# A nanobody at the helix and strand surface of an EthD domain

A single tryptophan stands among the strand residues of this site, which also takes in a neighbouring helical surface. The target is an EthD domain-containing protein from an Actinomycetes bacterium, and the binder is a nanobody. All structures here are predicted, and every effect comes from comparing how modelled interfaces score, with nothing measured.

Target sequence: MTVKVHIWLRRKEGISPEDFREYWVNTHAPISRDGYEHLKGYDIHLVTKVPRDAEAPYDGLAVLTWEDRDGFGADMQSEVAKQGTDDLANFTSASGLLFVEEIPVK

Starting nanobody: QVQLQESGGGLVQAGGSLRLSCAASGQTFSLLYAGWFRQAPGKEREFVALIFPAIDFTYYADSVQGRFTISRDNAETTVYLQMNSLKPEDTAVYYCAARNFFFGPDGILKDYWGQGTQVTVSS

Structure prediction before any mutation:
Amino acid sequence: MTVKVHIWLRRKEGISPEDFREYWVNTHAPISRDGYEHLKGYDIHLVTKVPRDAEAPYDGLAVLTWEDRDGFGADMQSEVAKQGTDDLANFTSASGLLFVEEIPVK
Amino acid sequence: QVQLQESGGGLVQAGGSLRLSCAASGQTFSLLYAGWFRQAPGKEREFVALIFPAIDFTYYADSVQGRFTISRDNAETTVYLQMNSLKPEDTAVYYCAARNFFFGPDGILKDYWGQGTQVTVSS
């Protein structure tokens, strides 16, 4: 059974959108990308525009995919998982993880 | 702001059984997982078992697969480790651990650890 998670992130106060992007792509994501033995997918979705004056609910979304639960479990118990989690405080003010089901409708 | 308290350790003969408990208190609503790690004298701390409450999934180290069972109560405030067919190499301090994966204005993302409970398996 595939495991897919969405991790939403809000940018840390005092960090520009460009610094947030740079840190995420060049510093944070490589921890998981290179360290998780079983990770099969890692996509970053940055919020670039909000259609109104309304505040976006988050500044970016990480989409991570494992092909099975055992690979997910192995990676989550690893020191890489601790390292990645600890690193969030360096560029985010809030985040959360959701388990999701991907349903292709087109 | 999660506190973890282990209990249930002790001395047991090889082939015997023990049940460890980990009582969690405080803000437990954002826990990604809870589980058990252990550390034998002179060795690195090693993974034993995890439970992911949101998806009711359990994951075990190869060395304990089939002998140990992790579970939780209905209120999800207590996590258990049932240890069967114990071997001398299972001797260690067993630590309850939990990790949240949410923080916001009022919280900090953190790993939580108990104080540990000694398990000694005599031959």

Numbering runs sequentially along each chain, without an antibody scheme. At the outset, the binder's CDR2 lies against the target's helical stretch from Arg69 to Gln77, while CDR3 reaches Trp8, the strand around Ser95 to Leu97 and the helix from Ala81 to Leu88. Every replacement is in the binder, and each mutant is compared with the parent, the best design so far.

## 1. F57N

Phe57 in CDR2 rests against the target's Arg69. With asparagine there, the mutant scores far below the parent, and no reliable binding mode emerges. A small amide probably cannot replace the broad face that a ring offers an arginine.

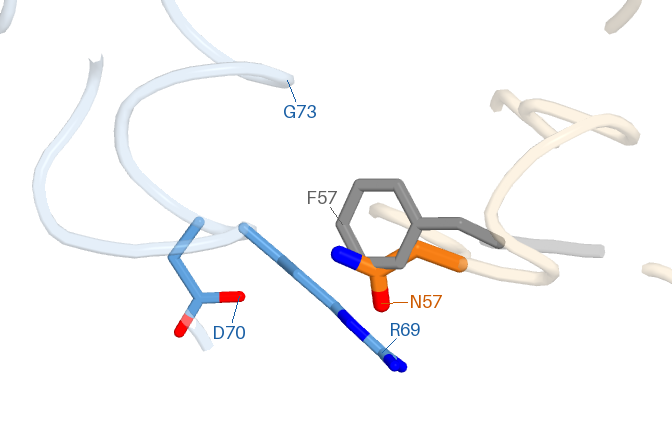
F57N near the target's Arg69, Asp70 and Gly73, with the old side chain gray, the new one orange and target residues blue. Only one of the repeated predictions is pictured each time, with dashes for its possible hydrogen bonds; the text counts only contacts that most of the models share.

## 2. L32W + L50Q

Leu32 in CDR1 touches the target's Leu97 and Phe99, and Leu50 in CDR2 meets its Gln77. The pair scores level with the parent, which stays. Trp32 additionally reaches target Met76, and Gln50 hydrogen-bonds to the Gly73 backbone. CDR3 gains backbone bonds to Ser95 but loses one to Leu97, so gains and losses may cancel.

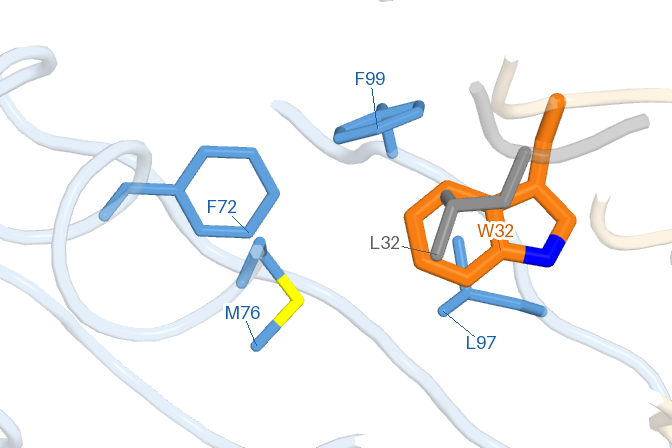
L32W beside the target's Phe72, Met76, Leu97 and Phe99.

## 3. I55D

Ile55 in CDR2 leans on the target's Phe99. Aspartate scores below the parent. It forms a salt bridge with target Arg69, but the Phe99 contact goes, the binder shifts, and CDR3 loses a backbone bond to Leu97. The charge pair apparently does not repay the lost nonpolar fit.

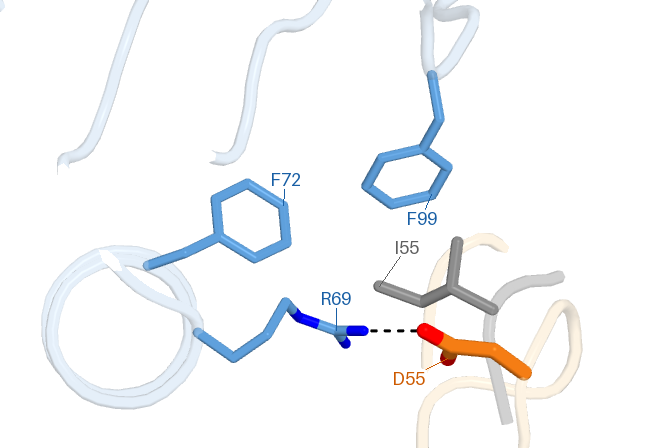
I55D with the target's Arg69, Phe72 and Phe99.

## 4. L32F + Y59Q

Leu32 contacts target Leu97 and Phe99, while Tyr59 in CDR2 covers Asp70, Gly73 and Ala74 on the helix. This mutant falls far below the parent and cannot be placed with confidence. Losing a flat ring over small helix residues is a plausible cause, though the two replacements are not separated here.

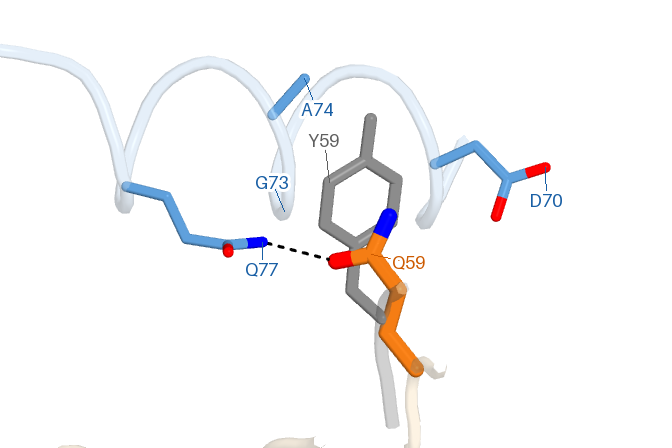
Y59Q by the target's Asp70, Gly73, Ala74 and Gln77.

## 5. I108P

Ile108 in CDR3 has no consistent contact with the target. Proline puts the design below the parent. It touches target Leu88 and Ala89, while binder Asp111 loses its packing against Lys82. Proline's restricted backbone may suit the loop poorly despite the added contacts.

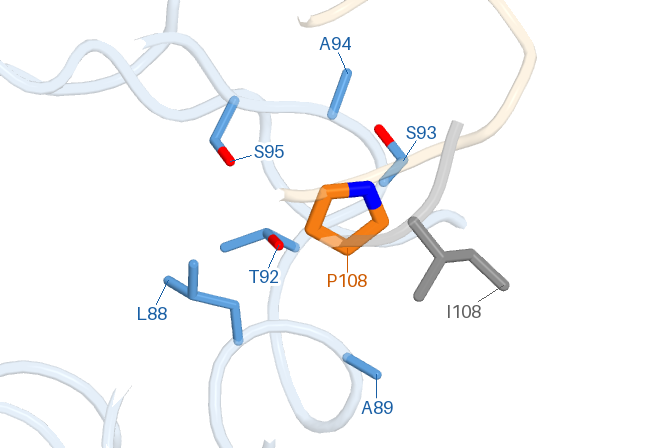
I108P near the target's Leu88, Ala89 and Ser95, with the old binder overlaid on the new pose.

## 6. F101G

Phe101 in CDR3 lies against the target's Leu97 and shares a backbone hydrogen bond with it. The glycine mutant scores above the parent and takes its place. Gly101 only grazes Leu97, and the binder's contacts with Lys82 disappear, including a salt bridge. These losses do not explain the gain; perhaps the ring crowded the loop.

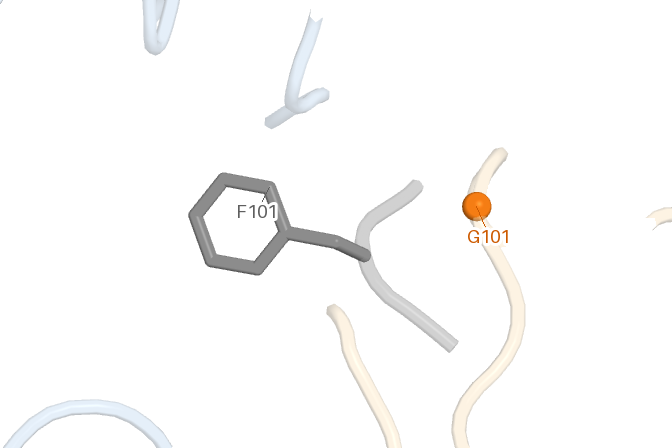
F101G with the old binder overlaid on the new pose and no target residue near enough to draw.

## 7. Y33R

Tyr33 in CDR1 makes only glancing contact with the target's Met76. Arginine scores far below the parent, leaving no dependable model of the complex. The ring may support the binder's own loops, or a charge may be unwelcome beside methionine.

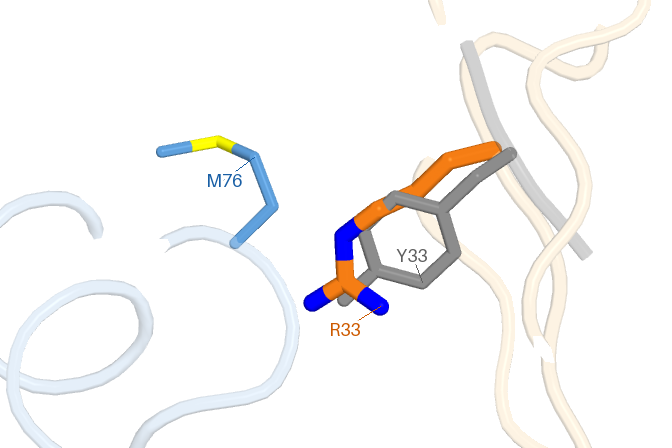
Y33R next to the target's Met76.

## 8. F52L

Phe52 in CDR2 sits against the target's Phe72, Gly73 and Met76. Leucine drops the mutant far below the parent, and its placement becomes uncertain. Nonpolar character alone seems insufficient here, where the size and flatness of the ring probably matter.

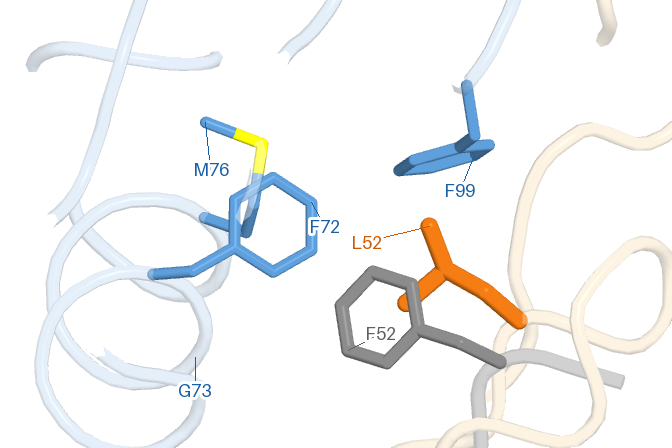
F52L among the target's Phe72, Gly73, Met76 and Phe99.

## 9. F57Y

Phe57, against target Arg69, gains a hydroxyl. The result scores below the parent. Tyr57 keeps that contact and hydrogen-bonds to the Asp70 side chain and the backbone of both target residues, but binder Ile55 loses its backbone bond to Arg69. The new bonds may not cover that loss and the cost of stripping water from the hydroxyl.

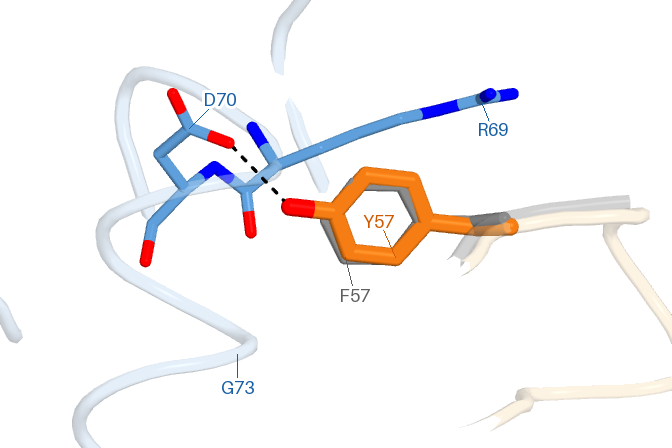
F57Y facing the target's Arg69, Asp70 and Gly73.

## 10. F102G

In the current parent, Phe102 of CDR3 touches the target's Leu98. Glycine scores above it, giving a new parent with both F101G and F102G. Gly102 merely brushes target Ser95 and Gly96, while binder Phe103 takes over the Leu98 contact. Removing one ring seems to let its neighbour settle onto the strand.

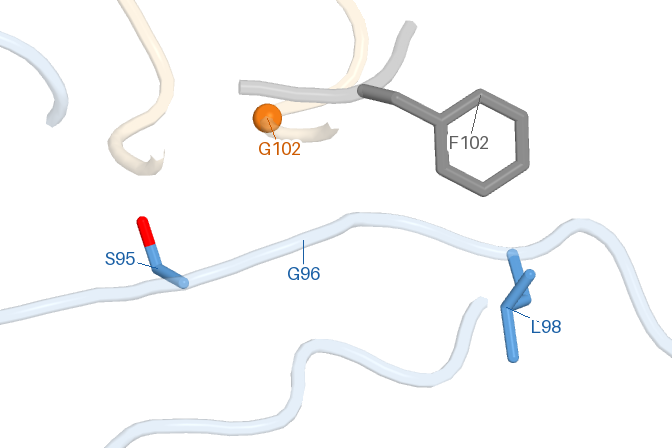
F102G beside the target's Ser95, Gly96 and Leu98.

## 11. A54T

Ala54 in CDR2 touches the target's Phe99. With threonine, the design scores below the parent. The contacts are unchanged and offer no explanation, although a branched, polar side chain may fit less well against the ring.

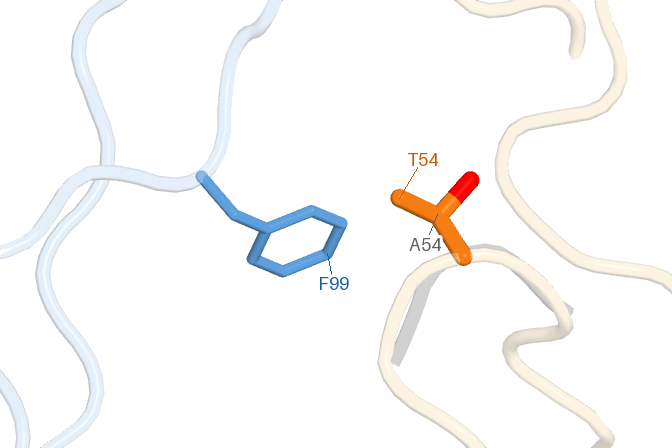
A54T against the target's Phe99.

## 12. G101R

In this parent, Gly101 forms a backbone hydrogen bond with the target's Leu97. The arginine mutant comes in below the parent. That bond survives and framework Arg45 gains a salt bridge to target Glu79, but binder Phe103 leaves Trp8. Since glycine outscores both arginine and phenylalanine here, bulk likely hinders the loop.

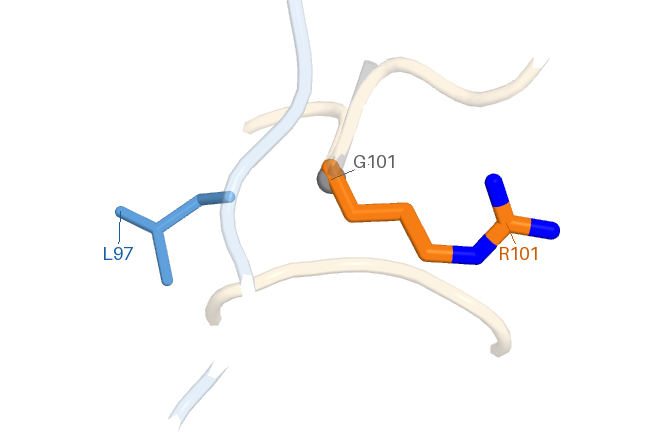
G101R alongside the target's Leu97.

## 13. I108Y

Ile108 now contacts the target's Leu88. Tyrosine scores on a par with the parent and is not retained. It meets target Ala94 instead, and binder Arg99 loses its packing against Ala81. The position appears able to trade one nonpolar contact for another.

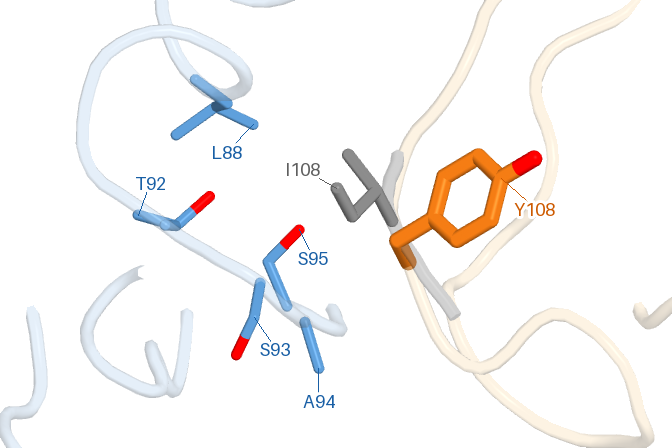
I108Y near the target's Leu88, Ala94 and Ser95.

## 14. Y33F

Tyr33, at the fringe of target Met76, loses its hydroxyl. The score is essentially unchanged, and the parent stands. Phe33 makes the same faint contact. Set beside the arginine result, this suggests that the ring matters and the hydroxyl does not.

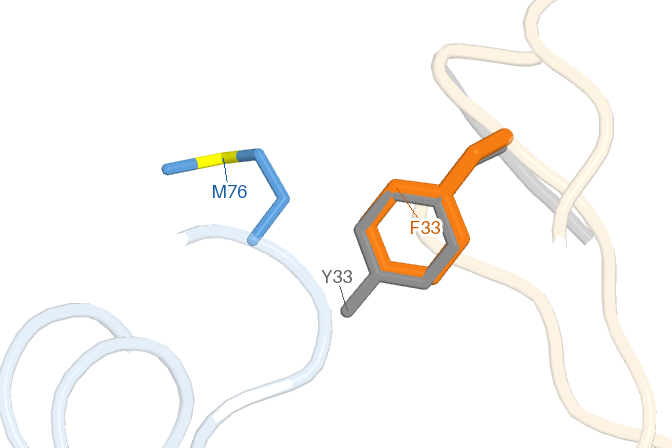
Y33F close to the target's Met76.

## 15. L32S + G102F

Leu32 lies against target Leu97 and Phe99, and Gly102 skims Ser95 and Gly96. Together the replacements score far below the parent. Ser32 scarcely reaches its partners, and Phe102 meets target Trp8 while binder Phe103 loses Leu98. Restoring Phe102 undoes an earlier gain, and uncovering the nonpolar patch at position 32 probably adds to the loss.

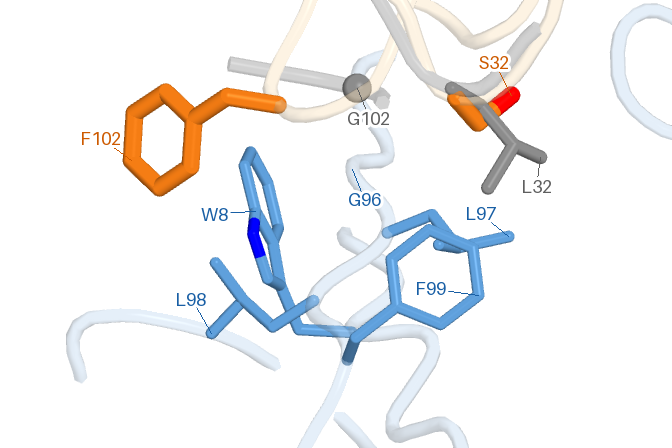
G102F + L32S with the target's Trp8 and Gly96 to Phe99, the old binder overlaid on the new pose.

## 16. F57R

Phe57 again gives up its ring beside target Arg69, this time for arginine. The mutant scores far below the parent, with no trustworthy docking arrangement. Repulsion between like charges would plausibly compound the loss of the aromatic face.

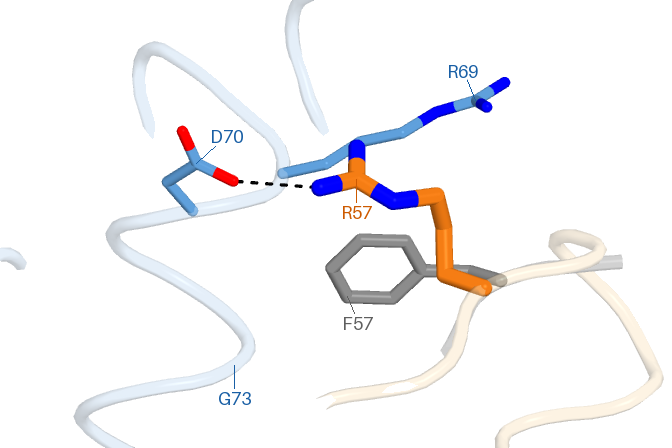
F57R opposite the target's Arg69, Asp70 and Gly73.

## 17. G102F + L109P

Gly102 lightly contacts target Ser95 and Gly96, while Leu109 in CDR3 touches Leu88 and bonds to Ser95 through its backbone. The mutant roughly matches the parent, which is kept. Phe102 spans target Trp8, Gly96 and Leu98, and binder Asp111 regains its Lys82 salt bridge. Pro109, lacking an amide hydrogen, keeps no lasting contact. The rearranged loop may balance these changes.

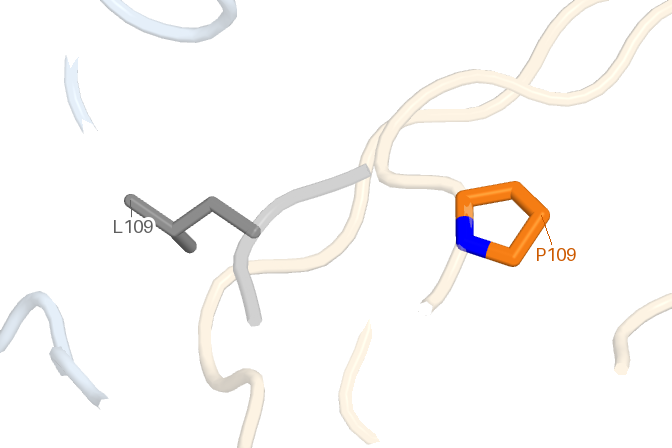
L109P with the old binder overlaid on the new pose and no target residue within drawing range.

## 18. F57Y

Tyrosine again replaces Phe57 at target Arg69, now in the parent with two CDR3 glycines. Once more it scores below the parent. The same hydrogen bonds to Arg69 and Asp70 appear, this time with nothing lost elsewhere. The contacts do not account for the drop, which leaves the cost of burying a hydroxyl as a possible shared cause.

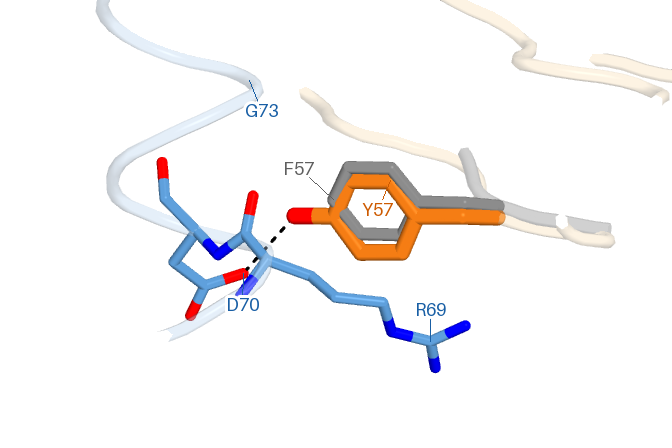
F57Y with the target's Arg69, Asp70 and Gly73.

## 19. L32F + L109V

Leu32 touches target Leu97 and Phe99, and Leu109 contacts Leu88 and bonds to Ser95. This combination scores above the parent and succeeds it. Phe32 adds target Phe72 to its partners, while Val109 keeps the old contacts and also lies along Ser95, Gly96 and Leu97. A ring may fill the aromatic patch better, and valine favors strand geometry, but neither can be credited alone. That Phe32 is accommodated here points to Y59Q as the likelier problem in mutant 4.

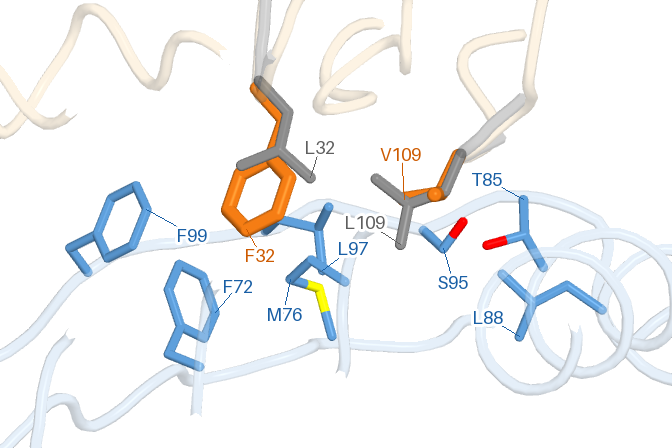
L109V + L32F with the target's Phe72, Leu88, Ser95, Leu97 and Phe99.

## The best design

Mutant 19 is the best overall, carrying L32F + F101G + F102G + L109V. It scores far above the starting nanobody, and its interface is predicted with confidence.

Final sequence: QVQLQESGGGLVQAGGSLRLSCAASGQTFSLFYAGWFRQAPGKEREFVALIFPAIDFTYYADSVQGRFTISRDNAETTVYLQMNSLKPEDTAVYYCAARNGGFGPDGIVKDYWGQGTQVTVSS

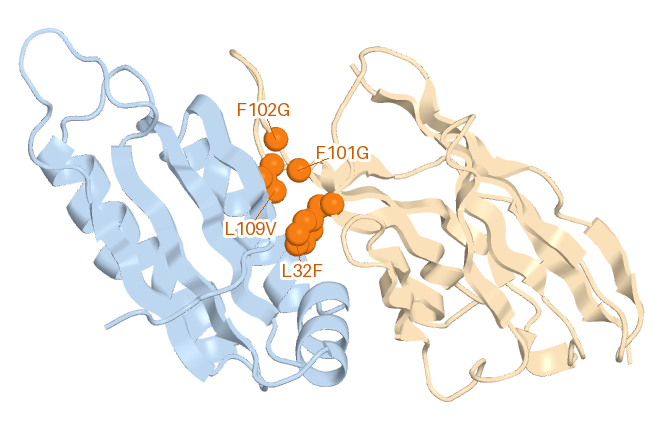
The final complex, with the target pale blue, the binder pale orange and side chains that differ from the start as orange spheres.

## What the target asks of a binder

On the helical face, the predictions favor flat rings: binder Phe52 over target Phe72 and Met76, Phe57 against Arg69 and, less certainly, Tyr59 over Gly73 and Ala74. The patch around target Phe99 is best served by a large nonpolar residue at binder position 32, a small alanine at 54 and a nonpolar isoleucine at 55. Position 33 appears to need a ring despite its slight contact.

Along the strand, the models prefer glycines at binder positions 101 and 102, leaving Phe103 to cover target Trp8 and Leu98. The binder's Gly101 makes a backbone bond with Leu97, and Gly107 and Val109 do so with Ser95. Its Arg99 hydrogen-bonds to target Ala81 and Thr85, while position 108 accepts isoleucine or tyrosine.

The predictions argue against shrinking Phe52, bulk at 101, proline at 108, arginine at 33, and polar or charged replacements at 54, 55 and 57. Added hydrogen bonds and salt bridges repeatedly fail to improve the modelled interface, which seems to depend more on close nonpolar fit and an uncrowded CDR3.